# Nanobody variants against an HxlR-type helix-turn-helix protein

The surface covered by this nanobody spanned the target's β-strands and the loops and helices beside them, mixing acidic side chains with exposed tyrosine, leucine and proline. The target was an HTH hxlR-type domain-containing protein from Bacillales. All structures and binding effects described here were computed, and none was measured.

Target sequence: MSDFKSDQYGPCTLTVKHACPIELTMHIMGGKWKGIILSLLSKSPMYYNAMRREIPGITQRILTLQLRSMEKDGLIEREETNDNPKRVLYYLTDLGENFVPILKSLEQWGNAYISKQEEGSNLWKVIEDEKKR

Starting nanobody: QWQLVESGGGLVQAGGSLRLSCTASGFPVNLANMGWYRQTAGNEREWVALITVGGNTVYADSVKGRFTISRDNAKNTVYLQMNSLKPEDTAVYYCTATHLGRGARRERYWGQGTPVTVSS

A model of the two together, with the target as the first chain:
């Protein structure tokens, strides 16, 4: 990502000669953890250990790898403080901030998808109950 | 060309107040992460405060509750309001801006610094 060349990308169509920007976005933000991390940082800058404590199930190794990847992709920045002991503060870049509304839209879509699945399950149970009669 | 010019430093008695200003040219201050550092003789620069692009503020423990970072987009200026000043706040204060450059590379810009002396 650091040596990105924009002339390699073009509109997402069926037979493009260029890579699709949607594919790039999914590569950058894909996976279990990056959305969670970005969502936390959108609320406030956070120290490394605070993130580790607040993300259920994440290991220190996994968090470190995710943060390195997000930093390389330009979504977050870090700052070493002169506290005793030293701490590392993470916060969103301008690029990371620009993704926050997109992430909110993804969450809304996900919530709607979950509701649709629950509605279908309820309807199927109603049909089953009526057949018992 | 991106430039940062600090002003407002000087000599002040302990318990007093100063407001530092950092005027940016070449970019809008609300499109960069802006911050303040300080440096005493013989030491590394010490982070003091940050205001993010998103408007969140965060402070070093040593200044929390006494210092306030803010920005005025119309004047393209970031402020550091320093209250209840102590002799240990004596330092040269630097304004910084961090922006993503080409290839998502972090670029940090510094002002020339403004000296602050707090006398007992």
């Amino acid at each position: 990502m650091s040596d990105f060349k924009s002339d390699q990308y073009g509109p997402c169509t069926l037979t493009v000669k260029h890579a699709c920007p949607i594919e790039l976005t999914m590569h950058i933000m894909g996976g279990k953890w990056k959305g969670i991390i970005l969502s936390l940082l959108s609320k406030s800058p956070m120290y490394y250990n605070a993130m580790r404590r607040e993300i259920p199930g994440i290991t220190q190794r996994i968090l470190t790898l995710q943060l390195r990847s997000m930093e390389k992709d330009g979504l977050i920045e870090r700052e070493e403080t002169n506290d005793n002991p030293k701490r590392v503060l993470y916060y969103l870049t301008d690029l990371g901030e620009n993704f926050v509304p997109i992430l909110k839209s993804l969450e809304q879509w996900g919530n709607a998808y979950i509701s649709k699945q629950e509605e279908g399950s309820n309807l199927w149970k109603v049909i089953e109950d009526e057949k018992k009669r | 060309q991106w430039q940062l010019v600090e002003s407002g430093g000087g000599l002040v008695q302990a318990g007093g107040s100063l407001r530092l200003s950092c005027t940016a040219s070449g970019f809008p201050v609300n499109l960069a992460n802006m911050g303040w550092y300080r440096q005493t003789a013989g030491n590394e620069r010490e982070w003091v405060a940050l205001i993010t692009v998103g408007g969140n503020t965060v402070y070093a423990d040593s200044v929390k509750g006494r210092f306030t970072i803010s920005r005025d987009n119309a004047k393209n200026t970031v402020y550091l309001q320093m209250n209840s000043l102590k002799p240990e706040d004596t330092a040269v204060y630097y304004c910084t801006a961090t922006h993503l450059g080409r290839g998502a590379r972090r670029e940090r810009y510094w002002g020339q610094g403004t000296p602050v002396t707090v006398s007992s």

Residues are numbered sequentially along each chain, not by an antibody scheme. Each variant was made from the incumbent, the best nanobody so far, initially the starting design.

## 1. V53->R/N56->S

In the binder's CDR2, V53 rested against target D94 and E97, and N56 against target P45. Set against the incumbent, the pair was predicted to bind worse. No reliable pose emerged, and neither swap could be blamed individually.

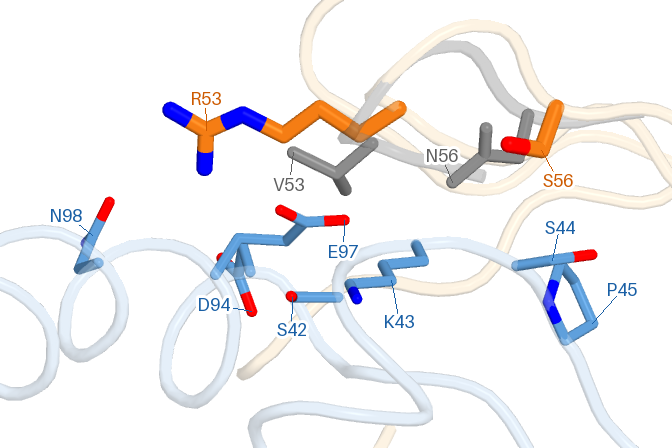
V53->R/N56->S near target P45, D94 and E97, with old side chains gray, new ones orange and target residues blue. These views use one predicted model apiece and draw its polar contacts as dashes; the description keeps to bonds found in a majority of the models.

## 2. G54->S/R108->K

Binder G54 in CDR2 grazed target E97, while R108 in CDR3 formed a salt bridge with target E79. Following these swaps, the target was expected to be bound about as well as by the incumbent, which stayed. Serine hydrogen-bonded to E97 and lysine kept the bridge, but binder T52 lost contact with target Y91. An exposed hydrogen bond may add little, since water competes for it.

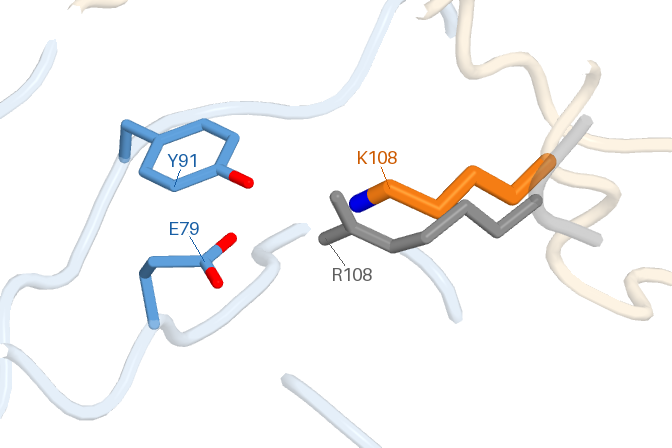
R108->K with target E79 and Y91.

## 3. V53->Y

Tyrosine replaced the CDR2 valine that lay against the target's helical D94 and E97. Relative to the incumbent, V53->Y was predicted to bind worse. Its placement was uncertain, but the ring may have been too bulky beside the helix.

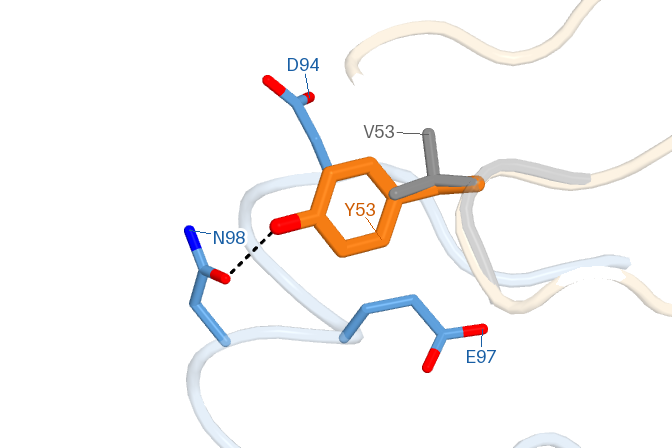
V53->Y with target D94, E97 and N98.

## 4. R108->K

Binder R108, the salt-bridge partner of target E79, was now swapped alone. The computed outcome was an essentially unchanged complex, and the incumbent stayed. Lysine only brushed E79 and binder T52 left target Y91, while binder N56 gained a hydrogen bond to the backbone of target S42. These shifts may have cancelled out.

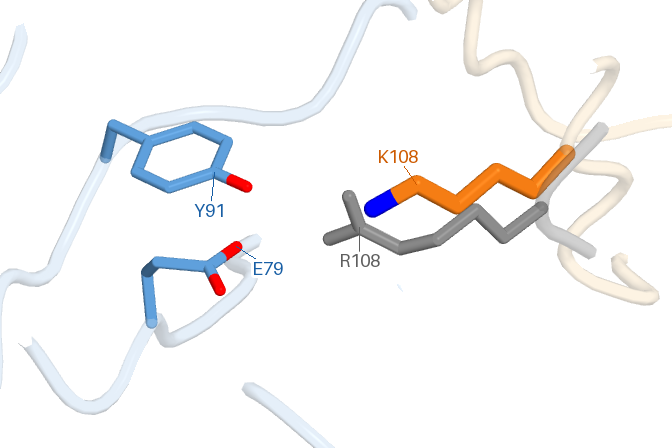
R108->K beside target E79 and Y91.

## 5. R106->P

In CDR3, R106 leaned on target E77. For the proline variant, predicted affinity declined, and no dependable pose was found. Proline restricts the backbone and lacks an amide hydrogen, so it may have distorted the loop.

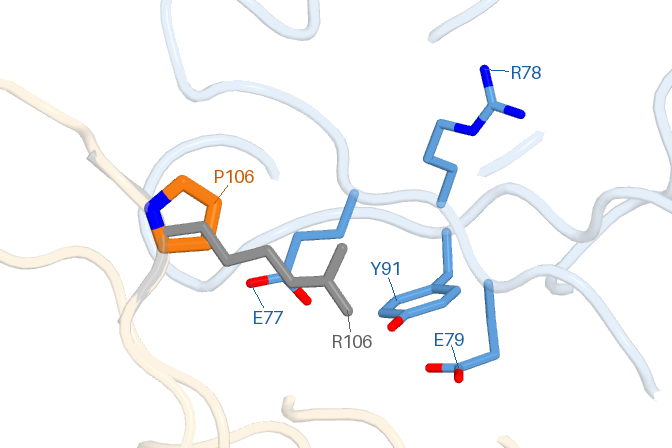
R106->P with target E77, R78, E79 and Y91.

## 6. G54->F

Phenylalanine replaced the CDR2 glycine that scarcely reached target E97. Against the incumbent, the prediction came out far worse, with no settled pose. Since serine had been tolerated in variant 2, there was probably room for a small side chain but not a ring.

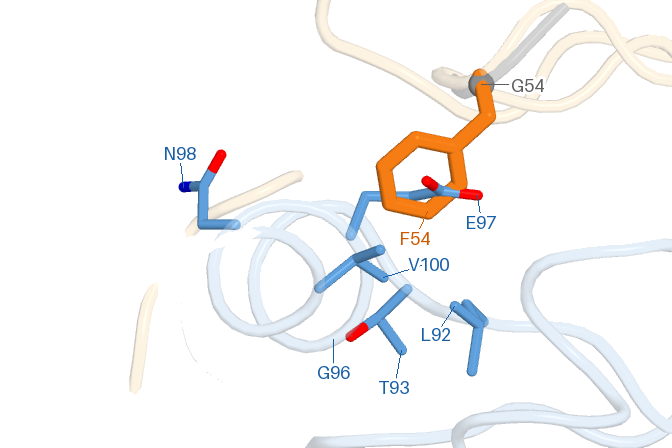
G54->F laid onto the earlier design's pose, near target L92, G96 and E97.

## 7. L31->Y/V53->H

L31 in CDR1 skimmed target D94, while binder V53 sat against target D94 and E97. Following both swaps, the target was expected to be bound less well than by the incumbent. The new contacts were unclear. Another ring at binder position 53 echoed variant 3, although the tyrosine could also have contributed.

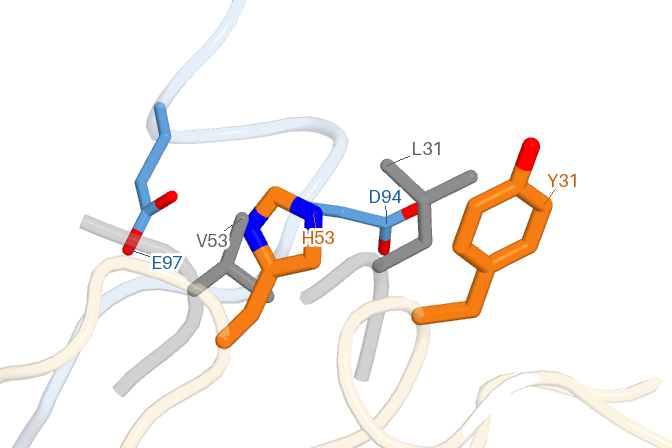
L31->Y/V53->H with target D94 and E97.

## 8. N33->D/H99->F

N33 in CDR1 hydrogen-bonded to target E77 and the backbone of target L92, and lay against target Y91. H99 in CDR3 hardly met target D94. Relative to the incumbent, this variant bound far worse in the prediction and could not be placed reliably. Repulsion between aspartate and E77 was plausible, but the pair did not isolate it.

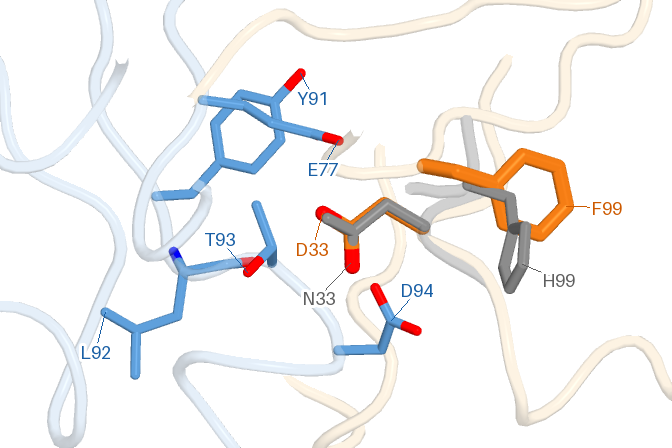
N33->D/H99->F laid onto the earlier design's pose, with target E77, Y91, L92 and D94.

## 9. L31->T

Binder L31, in marginal contact with target D94, became the smaller, polar threonine. The predicted outcome was a more stable complex, and this variant became the incumbent. Threonine touched D94 just as lightly, so the contacts did not explain the gain.

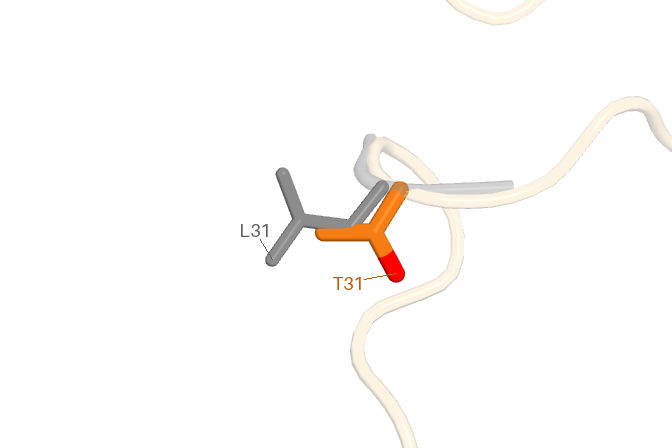
L31->T, with no target residue close enough to be drawn.

## 10. T52->F

In CDR2, T52 rested on target Y91. For the phenylalanine variant, modelled affinity fell sharply, and the pose was uncertain. Aromatic rings can stack, but this one probably needed more room than threonine had occupied.

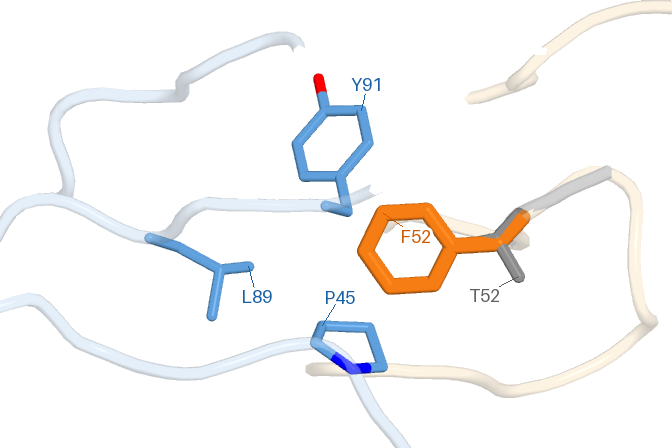
T52->F laid onto the earlier design's pose, with target P45, L89 and Y91.

## 11. N33->D

Binder N33, hydrogen-bonded to target E77 and the L92 backbone, was now changed alone. Compared with the incumbent, N33->D was computed to be far worse, with no trustworthy pose. Aspartate has nearly the same shape as asparagine, so the likely causes were the lost hydrogen-bond donor and a negative charge beside E77.

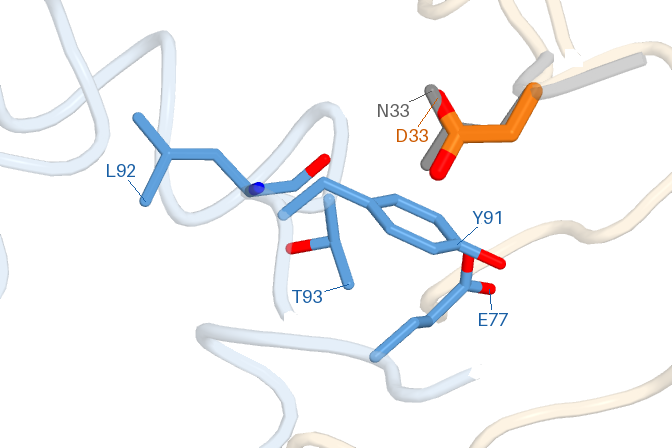
N33->D laid onto the earlier design's pose, with target E77, Y91 and L92.

## 12. T52->M/R106->V

Binder T52 touched target Y91, while binder R106 in this incumbent lay against target E77 and T93 and formed a salt bridge with E77. Following the two swaps, the target was expected to be bound far more weakly. No pose was secure. Methionine may have crowded Y91, as suspected for phenylalanine, but its effect was not isolated.

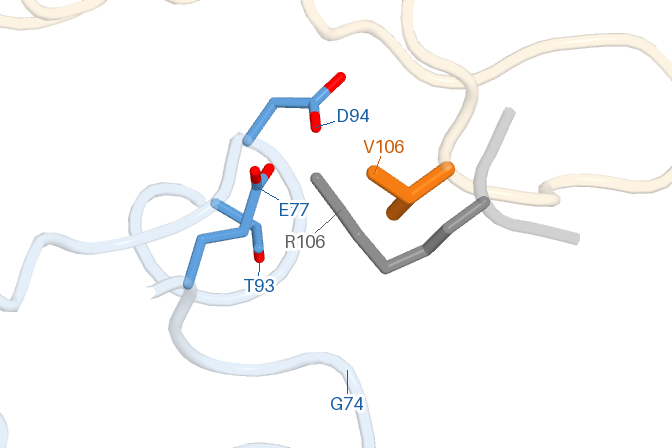
R106->V with target G74, E77, T93 and D94.

## 13. L50->Y

L50 in CDR2 made a nonpolar contact with target Y91. Relative to the incumbent, L50->Y was predicted to bind far worse. Its contacts could not be assigned, but a rigid, hydroxyl-tipped ring probably fitted poorly in leucine's place.

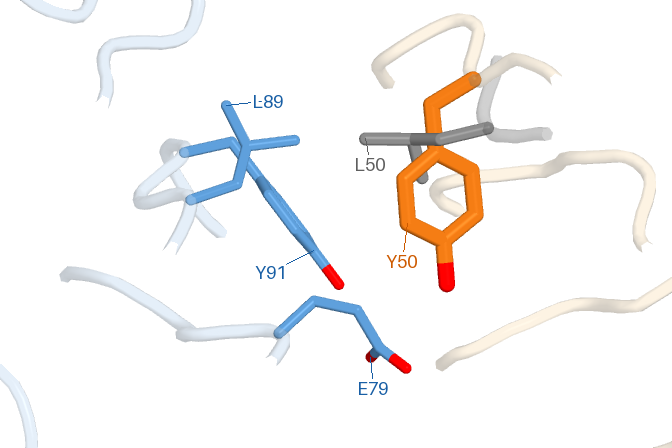
L50->Y with target E79, L89 and Y91.

## 14. V53->R

Binder V53, lying against target D94 and E97, became arginine with no accompanying swap. The computed outcome was a strongly destabilized complex without a clear pose. Despite the acidic neighbors, fit apparently mattered more than charge, consistent with every larger residue tried here.

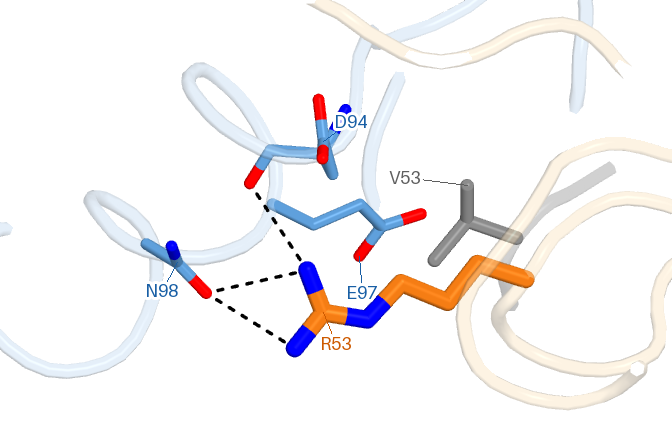
V53->R with target D94, E97 and N98.

## 15. V58->A

In CDR2, V58 contacted target P45 and L89. For the alanine variant, predicted affinity improved, and the swap joined L31->T in the incumbent.

Alanine kept only the P45 contact. Binder N56 moved from target P45 to S44 and hydrogen-bonded to the target's S42 backbone, while the backbone of binder L100 gained a hydrogen bond to target D94. Binder Y37 lost its packing against target E79. The smaller side chain may have let the nanobody settle into a better position.

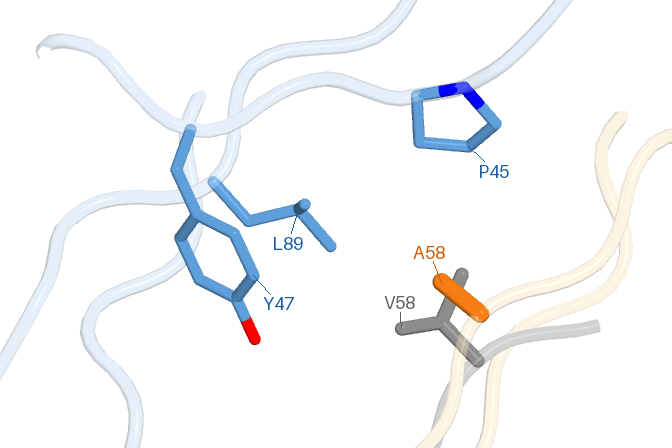
V58->A with target P45, Y47 and L89.

## 16. Y59->N

Y59 in CDR2 made only glancing contact with target Y47. Set against the incumbent, Y59->N was predicted to be about equivalent and was not kept. Asparagine was similarly peripheral, suggesting that this side chain contributed little.

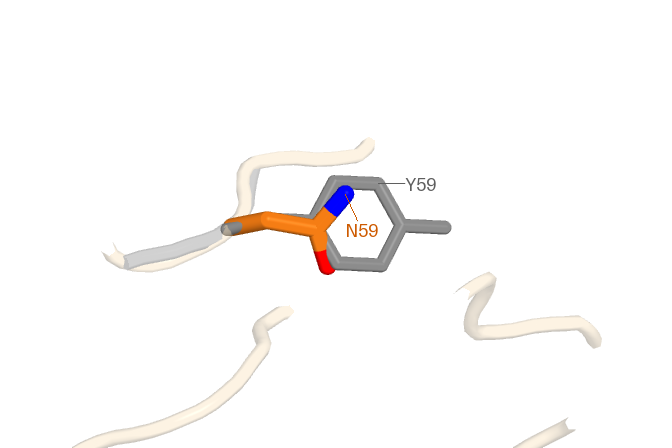
Y59->N, with no target residue near enough to be drawn.

## 17. T98->S/R106->V

In the incumbent's CDR3, T98 only grazed target E77, and R106 now formed a salt bridge with target E79. Following these swaps, the target was expected to be bound better, and both were carried forward.

Serine hydrogen-bonded to target E77, valine nestled against it, and binder R108 gained a salt bridge to it. Binder Y37 regained its packing on target E79. Lost were a hydrogen bond from the binder's G54 backbone to target E97 and the contact of binder L100 with target T93. Fuller engagement of E77 probably outweighed these losses, though neither swap could take sole credit.

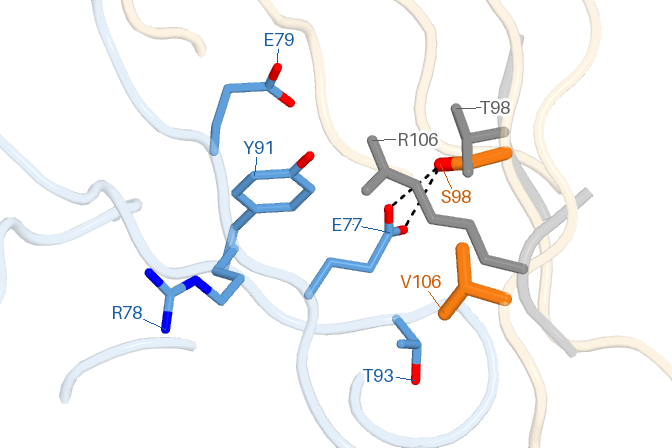
T98->S/R106->V with target E77, E79, Y91 and T93.

## 18. S98->E

Glutamate replaced the CDR3 serine that hydrogen-bonded to target E77. Relative to the incumbent, S98->E was predicted to bind far worse, and no convincing pose remained. A longer, negatively charged side chain probably both crowded and repelled E77.

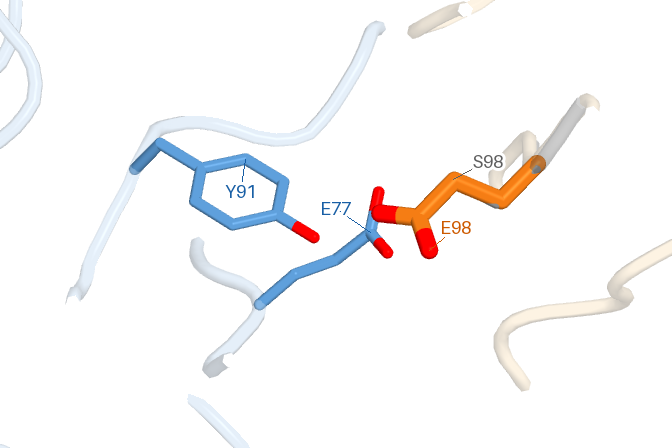
S98->E laid onto the earlier design's pose, with target E77 and Y91.

## The best design and what the target favored

The best design was variant 17, carrying L31->T/V58->A/T98->S/R106->V. It was predicted to bind far better than the start, with a confidently modelled interface.

Final nanobody: QWQLVESGGGLVQAGGSLRLSCTASGFPVNTANMGWYRQTAGNEREWVALITVGGNTAYADSVKGRFTISRDNAKNTVYLQMNSLKPEDTAVYYCTASHLGRGARVERYWGQGTPVTVSS

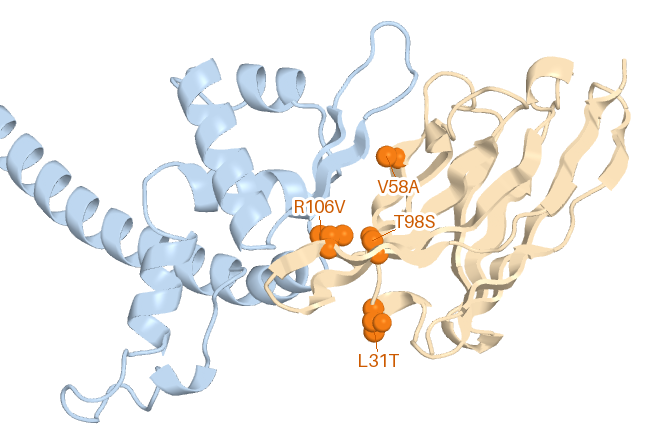
The whole final complex, with the target pale blue, the binder pale orange and side chains that differ from the start as orange spheres.

The predictions favored hydrogen-bond donors and positive charge around target E77 and E79, supplied by binder N33, Y37, S98 and R108, with V106 packed alongside. Lysine was tolerated at binder position 108 in the starting design. Binder W47, L50 and T52 covered the target's L89 and Y91 patch. Binder E46, D61 and L100 also made contacts, but like Y37 and W47 they were never varied.

Elsewhere on the binder, the predictions favored compact side chains: threonine at 31 and 52, valine at 53, glycine or serine at 54, and alanine at 58. They argued against acids at 33 and 98, proline at 106, and bulky replacements at 50, 52, 53 and 54, even one whose charge complemented the target.